Researcher: The target is the RNA-binding PUA-like domain-containing protein annotated as rRNA small subunit methyltransferase F, from Candidatus Woesearchaeota: MQEIKFLTSREKKRLGQEIQEQWDAPLPEGQYLANNKNRYYLFTGDLADEDQRRKISSLGCYFAEQSPIGLRLSIEGAQTIGAHATKNVIDVDRSMRKAWFEGEDLSFGEGTAGQDALKDCSGFVILRYDGIVLGCGRVKEGSVQNYLSKTRRLVDPLDG

The starting design is a 75-residue minibinder: SEAEAIIEKLKNAPPGNFFITAMFYLYEQKVSDETLKEVDKLSDDPLTKFAVRSILELRKKYGPDGGFEFIRIKN

Computed backbone of the complex, before any changes:
Amino acid sequence: MQEIKFLTSREKKRLGQEIQEQWDAPLPEGQYLANNKNRYYLFTGDLADEDQRRKISSLGCYFAEQSPIGLRLSIEGAQTIGAHATKNVIDVDRSMRKAWFEGEDLSFGEGTAGQDALKDCSGFVILRYDGIVLGCGRVKEGSVQNYLSKTRRLVDPLDG
Amino acid sequence: SEAEAIIEKLKNAPPGNFFITAMFYLYEQKVSDETLKEVDKLSDDPLTKFAVRSILELRKKYGPDGGFEFIRIKN
């Protein structure tokens, strides 16, 4: 079903420019691939010892999806980009962290610091709790739409 | 123990790539549920706990090989 191709140098540069525009972050190091359904995959192999590198060198992790309004990041993509991101990043509290992992959209109350921070964001945003990136959402009229896939919705994995 | 060895190994993961690296490592090594639960108990690192708990939930929902999205890269 899926055809998978390595990005050309031009395509990789364009991806990097888009990431820079959306999150003011560099393109993470690694090998980038794309399928024919607008999904990007990233391979790094960083923890593999020599034996493991032979076993895992052929795997790519889902990183992002191209949409008409910008790049939508997977959890893994958000953590990778979010390490250096200074734009379109929103800090949340513990109750919002819990709601996020359960698949809920996040509503920010009028006059709160979170509502003020949201005003400076647009499009796809990275959610962060206490320095730990939780994933990627979309800003919509005083809230953040939850784009966490059904397979990744968990009882709060950071509790505890 | 196996859990302690895993905890030490994961300390070598780059901070910006921790989740991809840890999930890939733990998933490919087919670490048992009992060992993952022990890692969760022993580790004081929230990201390690996040990774092992994610794998346990994915296995619970989708079976021992399901849930996390990888692709094979052809040479």

Where does it sit?

Modeller: Its strand pairs with target S58 and G60, its second helix lies across target L47, L59 and E76, and its fourth helix meets target T151 to D159. All structures and binding effects here are computed, not measured.

Researcher: Binder strand residue I73 rests against target L33, F43, S58 and L59. Does I73D damage predicted binding?

Modeller: It does; binding suffers, and no reliable pose emerges. Burying a charge among greasy side chains is probably costly.

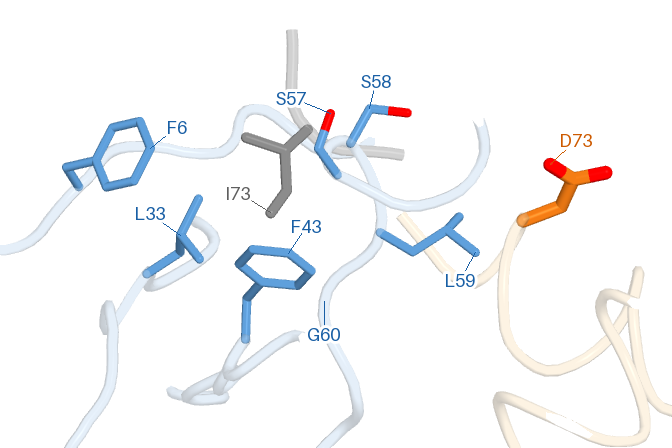
I73D, overlaid on the earlier pose near target L33, F43 and L59, with the old side chain gray, the new orange and the target blue. These views use one predicted model apiece and draw its polar contacts as dashes; the text goes by what most predictions agree on, which may be fewer bonds.

Researcher: Binder P46 and L47 touch target I132, F68 touches target R152, and F70 target L59 and C61. What is the net effect of P46Y/L47A/F68L/F70L?

Modeller: A predicted loss, with no dependable pose. Three hydrophobic side chains shrink, which may weaken packing, but no single swap can be blamed.

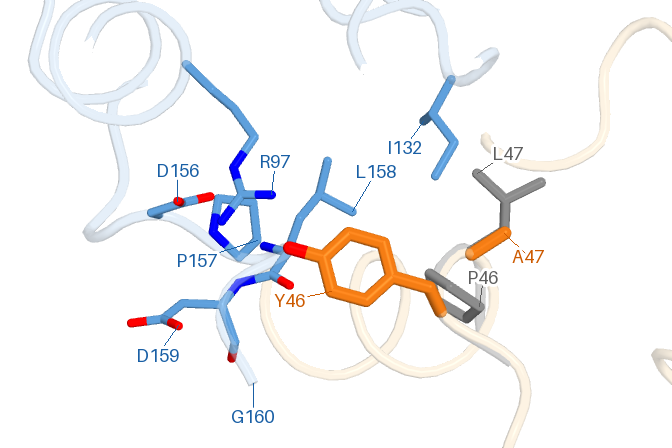
P46Y and L47A, overlaid on the earlier pose near target I132 and P157.

Researcher: Binder K9 grazes target L47, T21 leans on it, and F24 covers target I56 and L59. Binder E69 forms a salt bridge with target R39 and a hydrogen bond with Y41. Does K9L/T21I/F24Q/E69D tighten or loosen the modelled complex?

Modeller: It loosens it. The binder's placement becomes uncertain, so contacts cannot say why.

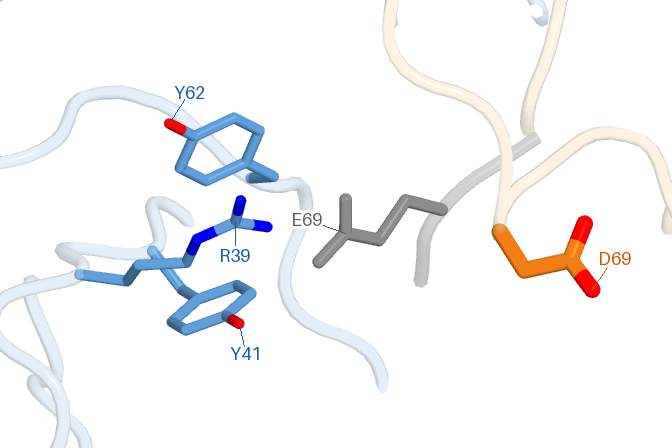
E69D, overlaid on the earlier pose near target R39, Y41 and Y62.

Researcher: Binder loop residue N17 only brushes target T44 and T80. Is N17Q predicted to attach better?

Modeller: Yes, and it becomes the best design so far. Q17 hydrogen bonds to the backbone of target E29, probably because the extra methylene extends the amide's reach.

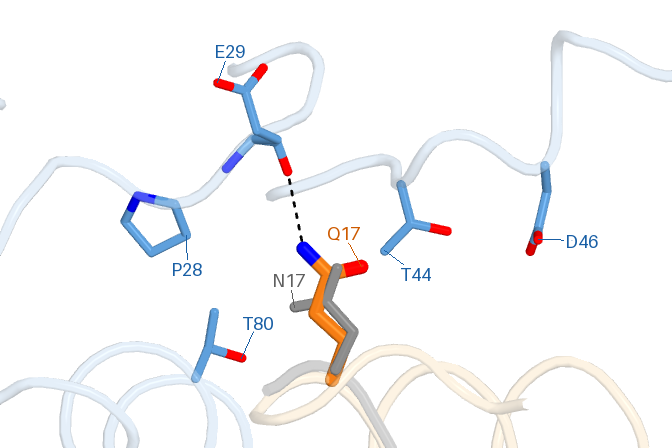
N17Q beside target E29, T44 and T80.

Researcher: Binder F19 lies against target I75, E76 and Q79, E28 against target L59, and E57 against target L154. Binder Q29 has no lasting contact. Does F19Y/E28K/Q29K/E57Q damage binding?

Modeller: It doesn't; predicted binding improves, and all four swaps carry forward. Y19 adds a hydrogen bond to target R152, and Q57 one to the backbone of target V155. K28 sits near target D49 and D51, where positive charge may suit better. The credit cannot be divided.

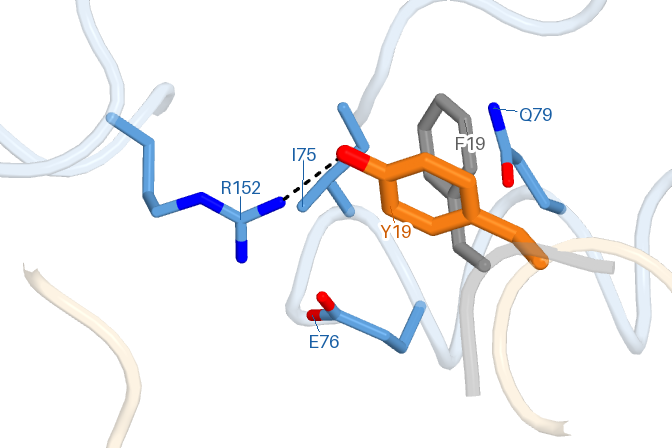
F19Y among target I75, E76, Q79 and R152.

Researcher: Binder M23 skims target E76, S54 target L154 and P157, K61 target R153, and K74 target E3 and I4. What does M23L/S54D/K61E/K74N do overall?

Modeller: It brings a large predicted loss and no trustworthy pose. Acid near target R153 might seem attractive, but D54 would crowd a hydrophobic patch, one possible cause.

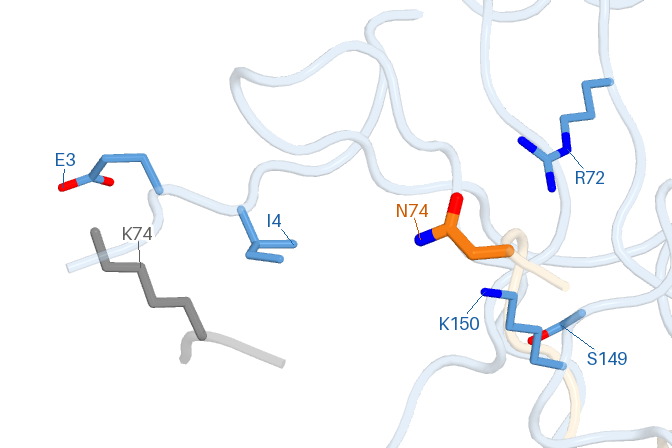
K74N, overlaid on the earlier pose near target E3 and I4.

Researcher: Binder Y19 has that bond to target R152, and F24 rests on target L59. Is the modelled complex tighter or looser with Y19F/F24Q?

Modeller: Tighter, giving a new best design so far. F19 keeps its packing without the bond, while Q24 lightly meets target T44, C61 and their neighbours. Binder Q17 and I20 gain packing, so the helix may seat better. F24Q also appeared in a losing step, so its context seems to matter.

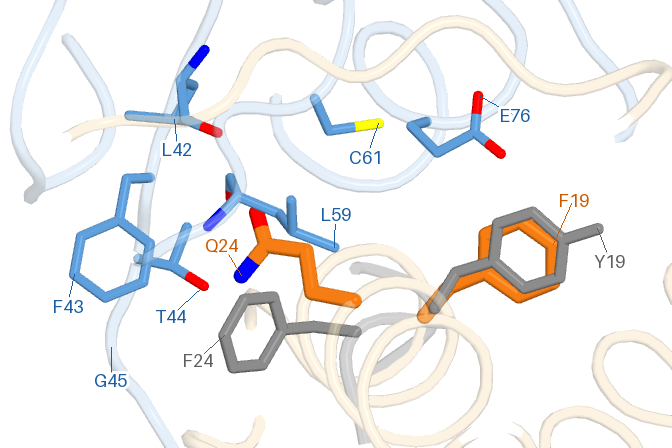
F24Q and Y19F with target T44, L59, C61 and E76.

Researcher: Binder I20 nestles against target L42, T44, C61 and E76, while binder L47 grazes target Q79 and I132. Does I20V/L47A attach better?

Modeller: No, it is predicted to attach less well. V20 keeps only target C61 and E76, and A47 loses steady contact. Either shorter side chain could leave a gap.

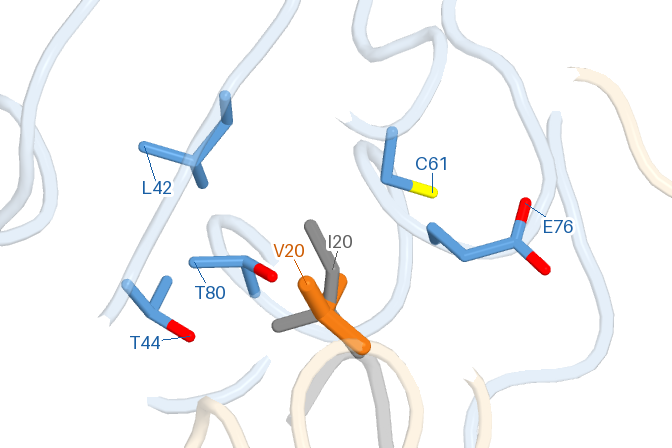
I20V with target L42, T44, C61 and E76.

Researcher: Binder L58, in the fourth helix, presses on target R152 and L154. Does L58V harm binding?

Modeller: No, predicted binding improves, and we keep it. V58 touches only lightly, but binder G67 gains a backbone hydrogen bond to target T151, and M23 packs against target E76. Less bulk may let the neighbours settle closer.

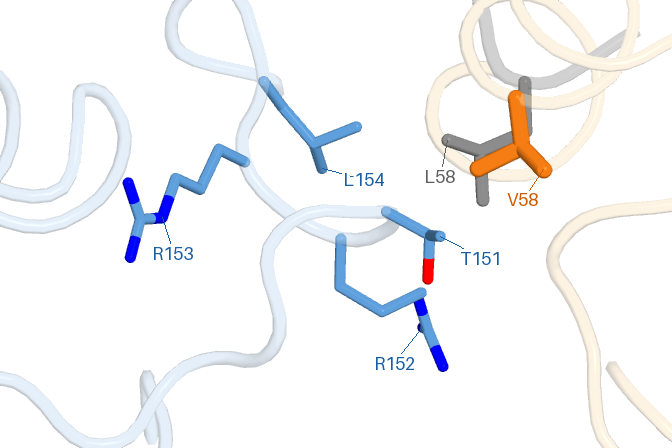
L58V beside target T151, R152 and L154.

Researcher: Binder F19 still meets target I75, E76 and Q79, and Y25 target L47. Binder E69 holds target R39 and Y41, and F70 covers target L59 and C61. What is the net effect of F19Y/Y25M/E69A/F70Y?

Modeller: A large computed loss. Y19 gains hydrogen bonds, but M25 loses contact, Y70 leaves target L59, and A69 gives up both polar links. Binder Q24 also loses a hydrogen bond to target T44, and K28 a salt bridge to target D46. These losses probably add up.

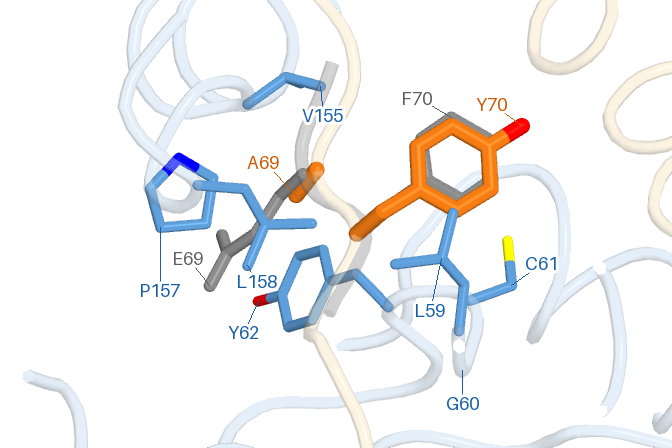
E69A and F70Y near target L59, C61 and Y62.

Researcher: Binder A13 brushes target L47, Y27 and F70 lie on target L59, and F68 on target R152. Does A13S/Y27E/F68I/F70M tighten or loosen the model?

Modeller: Neither, so the best design so far stands. S13 and E27 make only light contact, while I68 and M70 preserve the old packing, suggesting that aromatic rings are optional there.

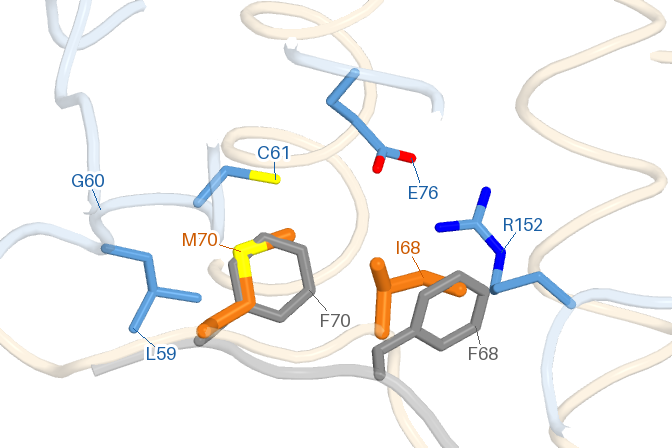
F70M and F68I with target L59, C61 and R152.

Researcher: Binder F19 retains its packing around target E76, and E69 its links to target R39 and Y41. Is attachment better after F19Y/E69D?

Modeller: No, predicted attachment is weaker. D69 keeps every contact and Y19 bonds to target R152, though binder M23 leaves target E76. The contacts do not really explain the loss.

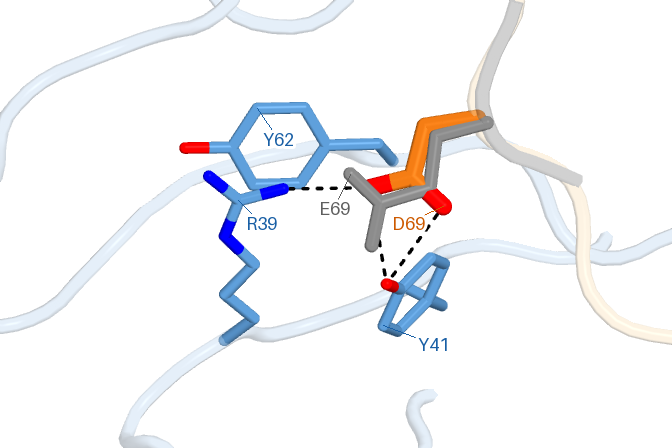
E69D with target R39, Y41 and Y62.

Researcher: Binder L10 grazes target L47, Y25 rests on it, G16 skims target T80 and A83, and I73 meets target F6, L33 and F43. Does L10G/G16Y/Y25R/I73V damage binding?

Modeller: It does, severely, in the prediction. V73 keeps its contacts and Y16 packs against target T80 and A83, but G10 and R25 have no steady partner. Binder Q17 loses its bond to target E29. Glycine may also destabilize the first helix.

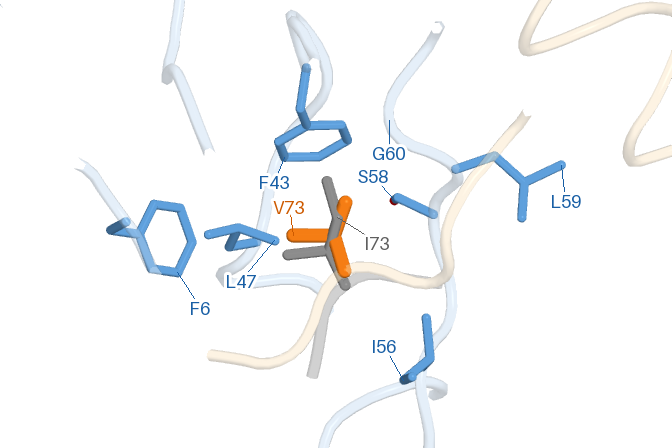
I73V among target F6, F43, S58 and L59.

Researcher: Binder S54 lightly touches target R152 and L154, and I71 lies against target I4, L33, Y41 and G60. What is the balance for S54T/I71V?

Modeller: No net predicted effect, so neither is kept. T54 packs against target L154, while V71 loses target L33 but retains its strand pairing. The changes may be minor or may cancel.

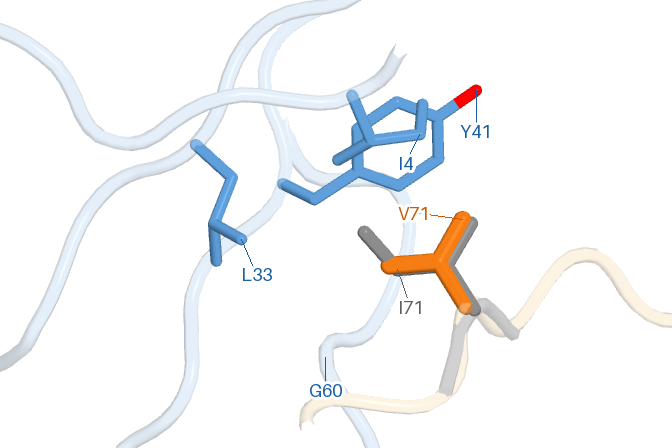
I71V with target I4, L33, Y41 and G60.

Researcher: Binder Y62, in the fourth helix, leans on target T151. Does Y62N tighten or loosen the complex?

Modeller: It loosens the modelled complex greatly. N62 has no lasting contact, and distant contacts shift, including loss of binder Q17's bond to target E29. The ring may help position the whole binder.

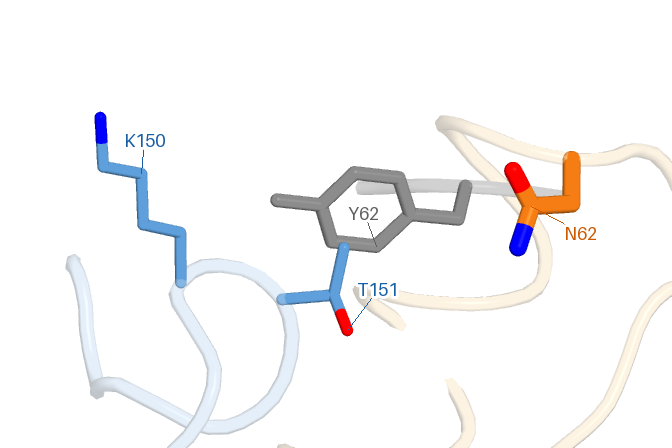
Y62N beside target K150 and T151.

Researcher: Binder F19 sits on target I75, E76 and Q79, Q24 bonds to target T44, S54 grazes target L154, and E69 pairs with target R39. Does F19R/Q24E/S54R/E69M attach better?

Modeller: No, it is predicted to attach far less well, with no credible pose. Methionine cannot form the salt bridge, and three new charges enter the interface; any could contribute.

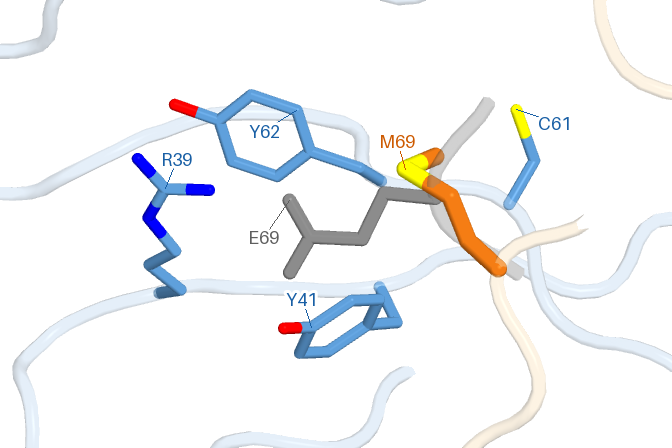
E69M, overlaid on the earlier pose near target R39, Y41 and Y62.

Researcher: Which design is best overall?

Modeller: The one carrying N17Q/F24Q/E28K/Q29K/E57Q/L58V, predicted to bind far better than the start: SEAEAIIEKLKNAPPGQFFITAMQYLYKKKVSDETLKEVDKLSDDPLTKFAVRSILQVRKKYGPDGGFEFIRIKN

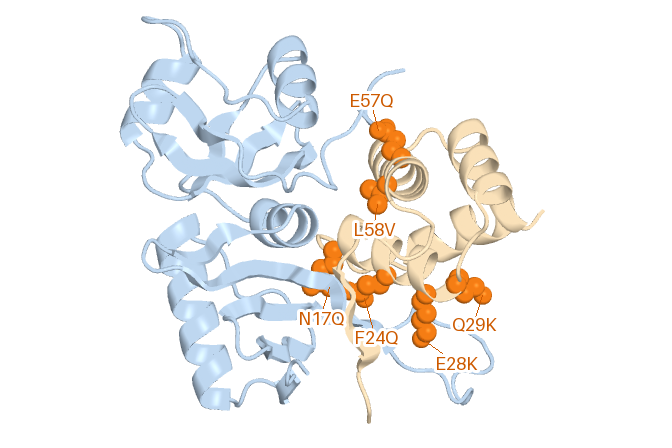
The final complex, with the target pale blue, the binder pale orange and the changed side chains as orange spheres.

Researcher: What does this target want from a binder?

Modeller: The predictions favor a strand paired with target S58 and G60, with hydrophobic side chains at binder 70, 71 and 73 and glutamate at 69 facing target R39 and Y41. Elsewhere on the binder, single swaps support glutamine at 17, valine at 58 and tyrosine at 62. Grouped swaps, less conclusively, favor F19, I20 and Y25 for packing, Q24 and Q57 for hydrogen bonds, and K28 beside target D46. Binder F50 and R53, never varied, hold the region around target P157. Avoid charge at binder 73, a small polar residue at 62, and combinations that strip packing from target L47 or break the salt bridge to target R39.